# Side-chain swaps in a nanobody designed against antitoxin HigA-1

The starting design is a 124-residue nanobody (VHH) modeled against a largely helical surface of the bacterial antitoxin HigA-1. All structures and outcomes here are computed, so every effect on binding is a prediction rather than a measurement. Residues are numbered sequentially along each chain, not by an antibody scheme.

Target sequence: MAKKKKKQKDPSLLIHPGEILKSEFLDPMGISMYRLAKSIGVPQTRISNICLGRTSITADTALRLGKFFNMEPEFWSNLQTRYEFDLVLIENGDMLDGIETYQAA

Starting nanobody: DVQLVESGGGLVQPGGSLRLSCAYSGSIYTIKSIDWYRQAPGKERELVAGILNEFVRPADSTNYADSVKGRFTISRDSAKNTVYLQMNSLKPEDTAVYYCNARRLVPALGPDYWGQGTQVTVSS

Backbone model:
């Protein structure tokens, strides 16, 4: 019986990029989710779902956030990628143990 | 909030080496870079070297003042939450208080964070 082994990532350390957007950007800057959505031309539900951790930050959203905050849009994409890798490792971290590294020649 | 603690300063002879450490703690998501500055007596604080945060592209990209290129190397150990400044071929002109700085990702997030500094003295 193969048991899933946690690769160490504590689930409490898993941080959705929408949480970063809400708590580290919007709240300190006094920008509502409504104002953000209106400013970047997207439905408010897109922003609210991201901030609630329900949906991902897509490249389209990352580009719009990058323009709005005058920052590199890849910041958001990198956070999203980090979150997705972490989630997989927390849920199935030991699945990689059975994969043999390719050896050339 | 981010806290920065420098260590590794001291007295060294010309031509010698030191490695400074900047241990950081707290939320780093809004930090663009960890930079080293220095301030000699009677002079303005100047940038020495910087390294981009792992969440910023290009990740781990470094920058150096012309006066230290080839002699100083900045690096990061993310597992230890520490940025290092390896200082080789030290000269009397490198004598200063060295400060670690955490630069904010965007200005609207607030001011940079600063450590208290560590003294480096290069003399025979």
């Amino acid at each position: 019986m193969a048991k899933k082994k946690k690769k160490q990532k504590d689930p409490s350390l898993l941080i959705h990029p929408g949480e970063i957007l809400k708590s580290e950007f919007l709240d300190p800057m006094g920008i509502s989710m409504y104002r953000l959505a209106k400013s970047i031309g997207v439905p408010q539900t897109r922003i609210s779902n991201i901030c609630l951790g329900r949906t991902s930050i897509t490249a389209d959203t990352a580009l719009r956030l990058g323009k709005f905050f005058n920052m590199e849009p890849e910041f958001w994409s990198n956070l999203q990628t980090r979150y997705e890798f972490d989630l997989v490792l927390i849920e199935n971290g030991d699945m990689l143990d059975g994969i043999e590294t390719y050896q050339a020649a | 909030d981010v806290q920065l603690v420098e260590s590794g300063g001291g007295l060294v002879q010309p031509g010698g080496s030191l490695r400074l450490s900047c241990a950081y703690s707290g939320s780093i998501y809004t930090i663009k870079s960890i930079d080293w500055y220095r301030q000699a007596p009677g002079k303005e604080r100047e940038l020495v070297a910087g390294i981009l945060n792992e969440f910023v592209r290009p990740a781990d990209s470094t920058n150096y003042a012309d006066s230290v290129k080839g002699r100083f190397t900045i690096s990061r150990d993310s597992a230890k939450n520490t940025v290092y400044l390896q200082m080789n071929s030290l000269k009397p002109e490198d004598t200063a208080v060295y400060y670690c700085n955490a630069r904010r990702l965007v200005p609207a997030l607030g001011p940079d964070y600063w450590g208290q500094g560590t003294q480096v003295t290069v003399s025979s």

All three binding loops meet the target. In CDR1, Y29 rests against target I15, I20 and L79, while S27 hydrogen-bonds to target E24 and T30 lies beside it. In CDR2, E54 forms a salt bridge with target R82, and F55 covers target F75, L79 and R82. In CDR3, L105 sits against target F25, M71 and F75, and L109 meets target M29.

Each mutant is built from, and compared with, the parent sequence, meaning the best design so far.

## 1. A108R

Binder A108, in CDR3, only grazes target M29. Introduced into this binder, A108R is a predicted setback for binding. The mutant has no reliable modeled placement, perhaps because a long, charged side chain fits poorly beside a nonpolar methionine.

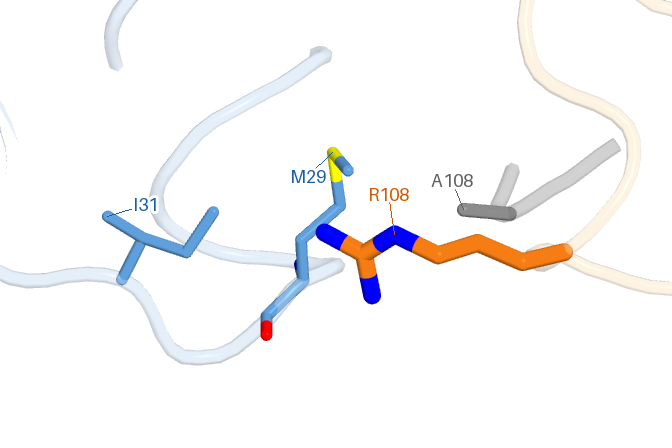
A108R overlaid on the parent's pose near target M29 and I31, with the old side chain gray, the new one orange and target residues blue. The close-ups each come from a single predicted structure, whose polar contacts are dashed; only those that persist from model to model count as bonds in the text.

## 2. L109R

The neighboring binder residue, L109, leans on target M29. Against the parent sequence, L109R is predicted to make a poorer binder. The complex is again uncertain. Burying a charge is costly, so this contact probably needs a hydrophobic side chain.

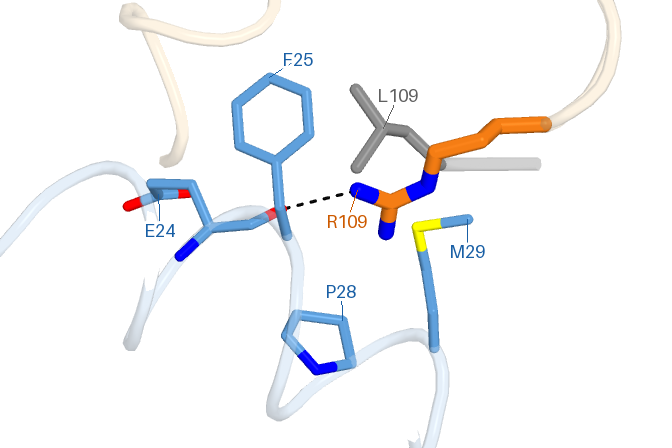
L109R with target E24, F25, P28 and M29.

## 3. L52G

Binder L52, in CDR2, makes no consistent contact with the target. When L52G is put into the binder, predicted affinity holds, and the parent is kept. G52 also stays clear of the target. Binder F55 loses its contact with target F75, but the leucine appears to contribute little overall.

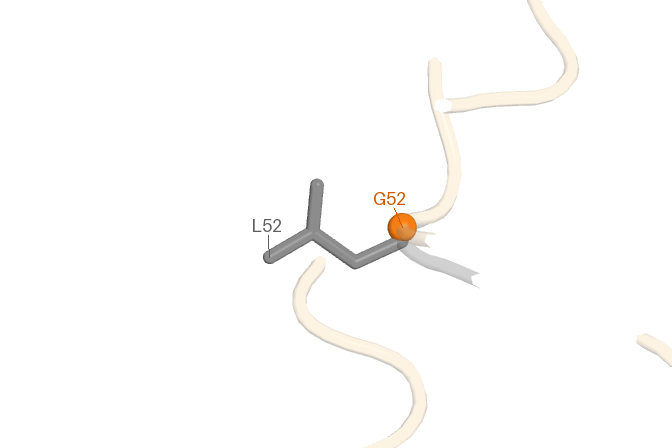
L52G, with no target residue close enough to be drawn.

## 4. S27V+Y29E+T30N

In binder CDR1, S27 and T30 engage target E24, while Y29 lies against target I15, I20 and L79. The S27V+Y29E+T30N mutant is expected to bind more weakly than the parent. No dependable arrangement emerges. Valine cannot make the serine's side-chain hydrogen bond, and glutamate brings charge to a hydrophobic patch, but the swaps' effects cannot be separated.

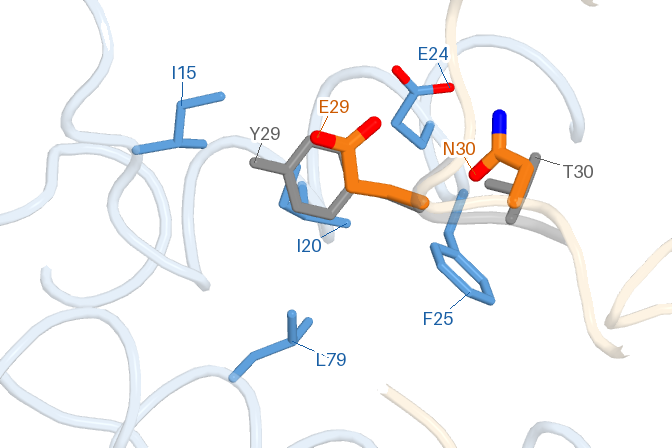
Y29E and T30N overlaid on the parent's pose, with target I15, I20, E24, F25 and L79.

## 5. F55M

The ring of binder F55 spans target F75, L79 and R82. Introduced here, F55M is predicted to be neutral for binding, and is not carried forward. M55 retains contact with target R82 and gains a backbone hydrogen bond to target N78, which may offset the lost hydrophobic contacts. An aromatic ring seems dispensable in this background.

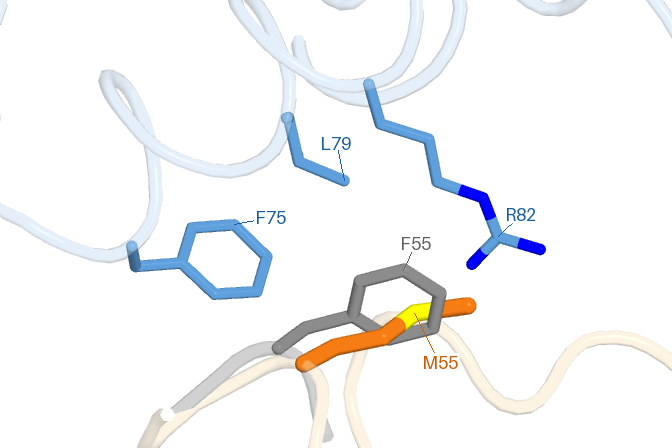
F55M with target F75, L79 and R82.

## 6. K32R

Binder K32, in CDR1, has no lasting partner on the target. Against the parent, K32R is predicted to give a better binder, and this mutant becomes the parent sequence. R32 lies against target E72 and forms a salt bridge with it, plausibly helped by arginine's reach and broad charged group. Elsewhere, binder V106 gains contact with target F25, while binder T30 loosens from target E24.

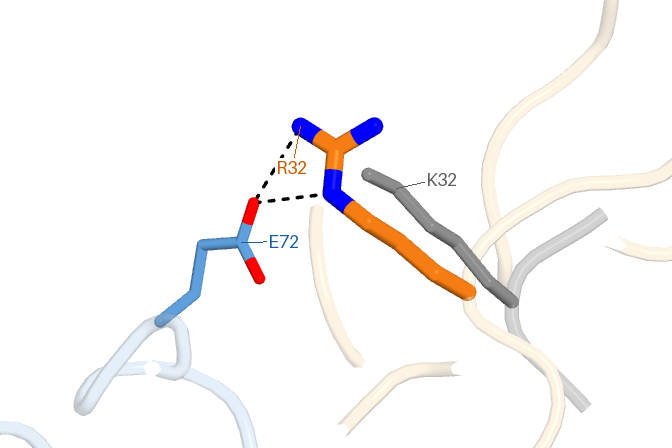
K32R with target E72.

## 7. L105E

In the new parent, binder L105 rests on target M71 and F75. With L105E, computed affinity falls sharply. E105 touches the same residues but sits close to the like charge of target E72. Binder R32 loses its close fit against that glutamate, and binder F55 withdraws from target F75 and N78. Repulsion and charge burial probably outweigh the contacts that binder T30 and L109 gain with target E24 and F25, respectively.

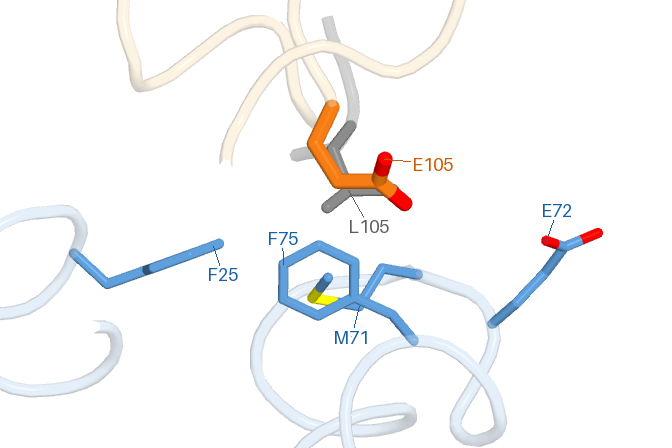
L105E with target F25, M71, E72 and F75.

## 8. S27T+T30F+V56P

Binder S27 and T30 now only brush target E24, while binder V56, in CDR2, contacts target E72. The S27T+T30F+V56P mutant is expected to bind much more weakly than the parent. Its position on the target is unresolved. Phenylalanine could crowd the interface and proline could distort CDR2, but neither is tested alone.

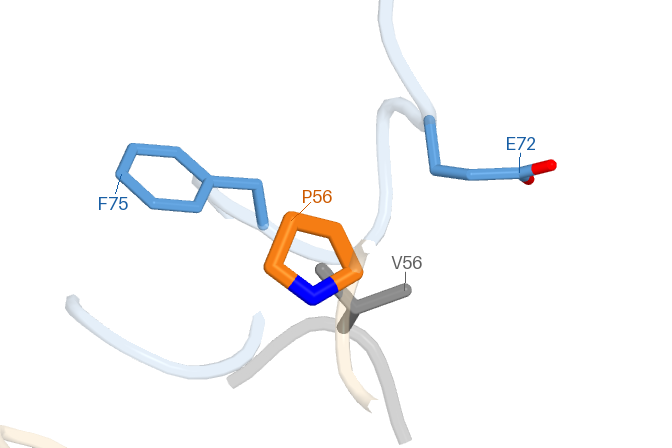
V56P with target E72 and F75.

## 9. N53A+L105I+L109I

Binder N53 has no regular target contact, L105 meets target M71 and F75, and L109 meets target M29. Introduced together, N53A+L105I+L109I is a predicted improvement for binding, and all three swaps enter the parent sequence. A53 remains uninvolved, I109 keeps target M29, and I105 adds target F25 to the leucine's partners. Isoleucine's branching near the backbone may suit this hydrophobic cluster, although this mutant alone cannot assign the credit.

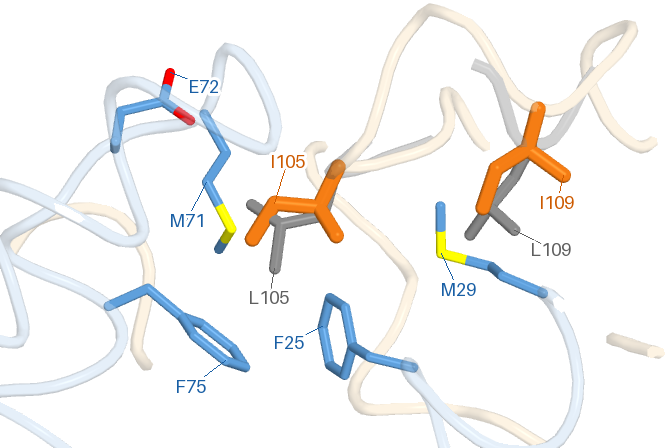
L105I and L109I with target F25, M29, M71, E72 and F75.

## 10. Y29R

Binder Y29 lies against target I20 and L79. Relative to the parent, Y29R is predicted to make a far poorer binder. No convincing complex is modeled. As with glutamate in the earlier CDR1 mutant, a charged side chain is probably a poor match for these aliphatic residues.

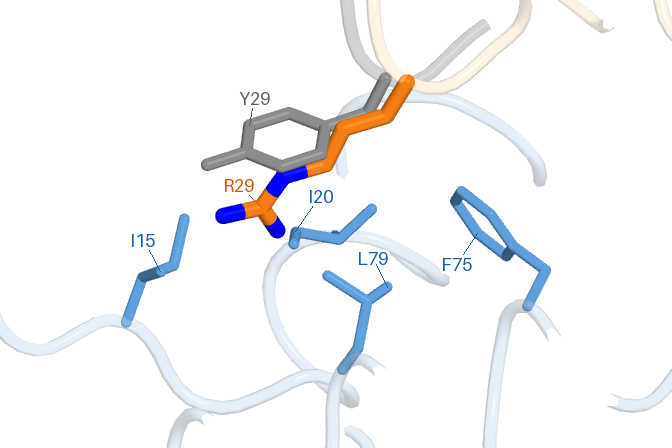
Y29R overlaid on the parent's pose, with target I15, I20, F75 and L79.

## 11. I105L

Binder I105 nestles against target F25, M71 and F75. When I105L restores the original residue, predicted affinity falls steeply. The mutant lacks a trustworthy placement, even though leucine served in earlier parents. This isolated reversal supports isoleucine in the present background and suggests that shape matters here, since the two residues are isomers.

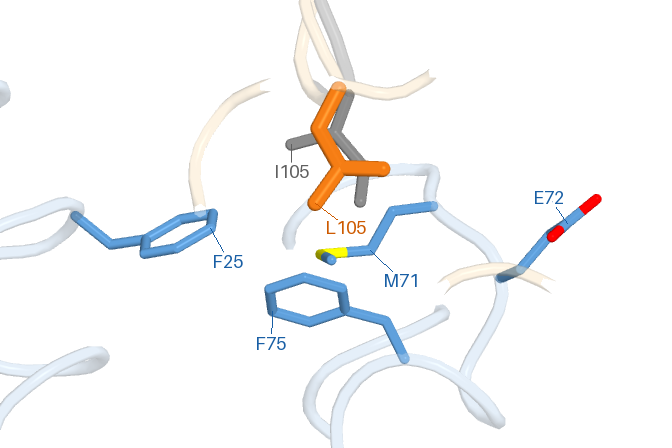
I105L with target F25, M71, E72 and F75.

## 12. P107G

Binder P107, in CDR3, touches target N70. The P107G mutant is expected to show far weaker binding than the parent. Its docking is uncertain. Glycine removes the contacting ring and frees the backbone, which may unsettle the hydrophobic residues on either side.

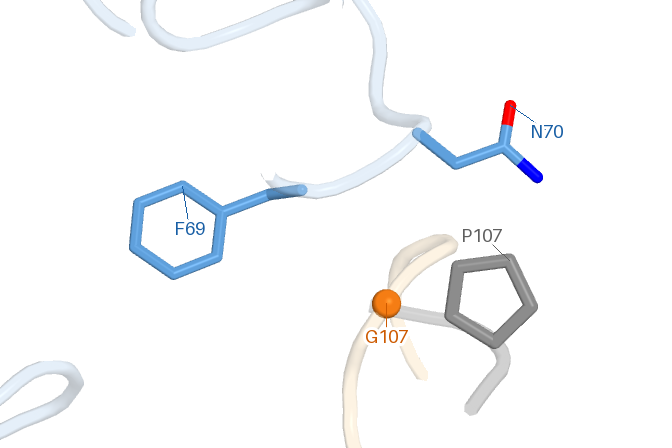
P107G overlaid on the parent's pose, with target F69 and N70.

## 13. R57S

Binder R57, in CDR2, has no persistent contact with the target. Introduced into this binder, R57S is a predicted improvement, and it joins the parent sequence. S57 has no stable partner either, so the contacts do not explain the gain.

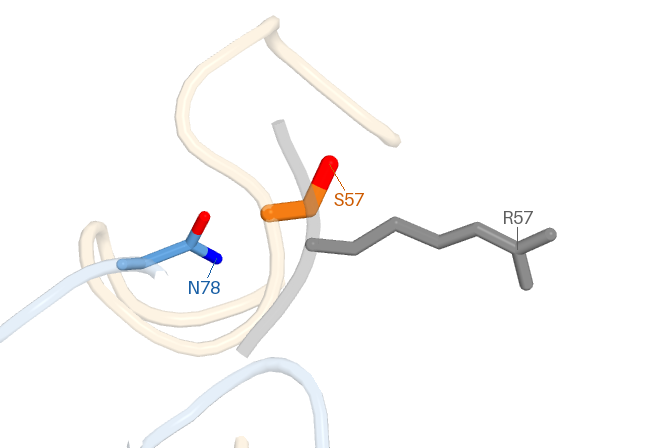
R57S with target N78.

## 14. F55R+V106A+P107K

Binder F55 covers target F75, N78, L79 and R82, with a backbone hydrogen bond to N78. Binder V106 meets target F25 and F69, and P107 meets target N70. Against the parent, F55R+V106A+P107K is predicted to yield a much poorer binder. The model offers no credible arrangement. Positive charge near target R82, a smaller side chain at binder position 106 and loss of the proline could each contribute.

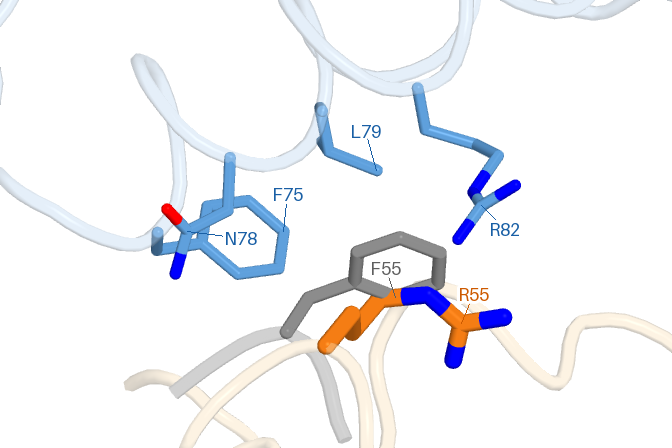
F55R with target F75, N78, L79 and R82.

## 15. Y29W

Binder Y29 still rests on target I20 and L79. With Y29W, computed affinity drops markedly. W29 keeps both partners and also reaches target I15 and E24, so lost contacts do not account for the result. The larger ring may fit awkwardly, a reminder that touching more of the target need not help.

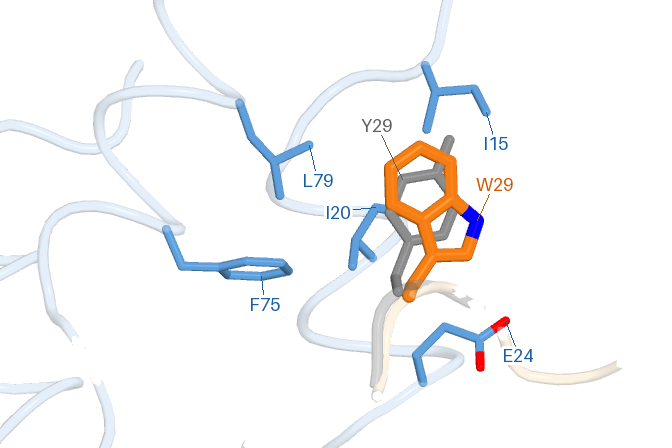
Y29W with target I15, I20, E24, F75 and L79.

## 16. V56A

Binder V56 sits against target E72. The V56A mutant is expected to bind far more weakly than the parent. A56 only skims target E72 and F75. Binder R32 also loses its close fit against target E72, and binder F55 its backbone hydrogen bond to target N78. Valine's bulk may therefore brace the surrounding contacts.

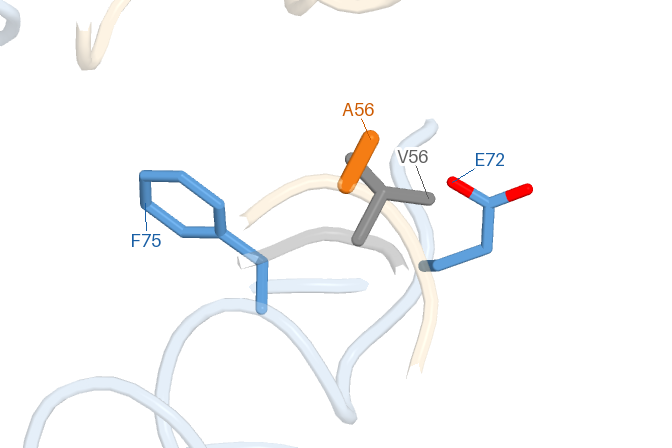
V56A with target E72 and F75.

## 17. R32K+F55I+I109L

Binder R32 pairs with target E72, F55 spans target F75, N78, L79 and R82, and I109 meets target M29. Introduced together, R32K+F55I+I109L is a large predicted setback. K32 loses the salt bridge, and I55 no longer reaches target R82, though L109 adds target F25. Binder V56 leaves target E72, and binder V106 trades target F25 for M71. Weakened contacts around target E72 and R82 are plausible causes, but no single swap can be blamed.

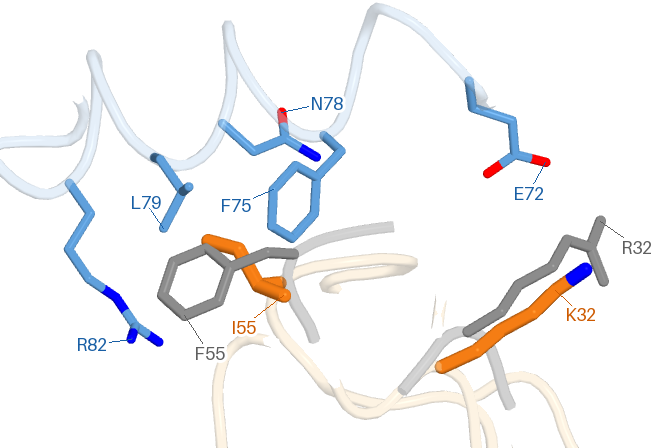
F55I and R32K with target E72, F75, N78, L79 and R82.

## 18. R32K+F55I+I105L

This mutant also alters binder R32, paired with target E72, and F55, lying between target F75 and R82, along with I105, which contacts target F25, M71 and F75. Against the parent, R32K+F55I+I105L is predicted to make a far poorer binder. Here K32 keeps the salt bridge, so lysine can form it, if less consistently. I55 again misses target R82, L105 loses target F25, and binder V56 leaves target E72, although binder Y29 gains target I15. The loss agrees with I105L alone, but the other swaps may add to it.

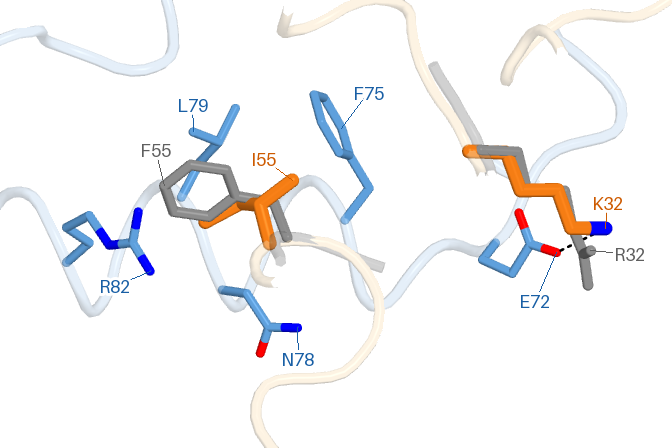
F55I and R32K with target E72, F75, N78, L79 and R82.

## The resulting design

The best design overall is mutant 13, which carries K32R+N53A+R57S+L105I+L109I. It is predicted to bind far better than the starting nanobody, with moderate confidence in the modeled interface.

Final nanobody: DVQLVESGGGLVQPGGSLRLSCAYSGSIYTIRSIDWYRQAPGKERELVAGILAEFVSPADSTNYADSVKGRFTISRDSAKNTVYLQMNSLKPEDTAVYYCNARRIVPAIGPDYWGQGTQVTVSS

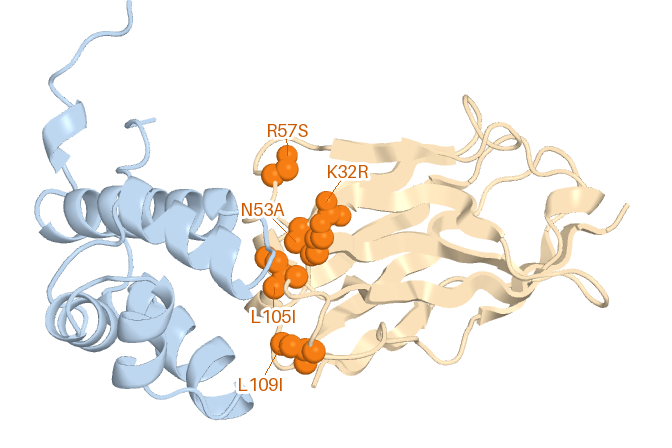
The final complex, with the target pale blue, the binder pale orange and side chains that differ from the start shown as orange spheres.

## What HigA-1 wants from a binder

The predictions favor closely fitted hydrophobic side chains with salt bridges alongside them. In CDR3, isoleucine is preferred at binder position 105, against target F25, M71 and F75. It is supported by binder V106 against target F25 and F69, P107 against target N70, and an aliphatic residue at 109 against target M29.

In CDR1, the models favor tyrosine at binder position 29, against target I20 and L79, and arginine at 32, paired with target E72. In CDR2, binder F55 spans target F75, N78, L79 and R82, although methionine is comparable in the starting background. Binder V56 appears to steady the region around target E72, and serine is preferred to arginine at binder position 57 for reasons that remain unclear. Binder E54 pairs with target R82 and P58 touches target N78, but neither is varied.

The predictions disfavor charge at binder positions 29, 105, 108 and 109, including an acid at 105 beside target E72. They also argue against enlarging binder Y29, shrinking V56, replacing P107 with glycine, or assuming that leucine can stand in for I105.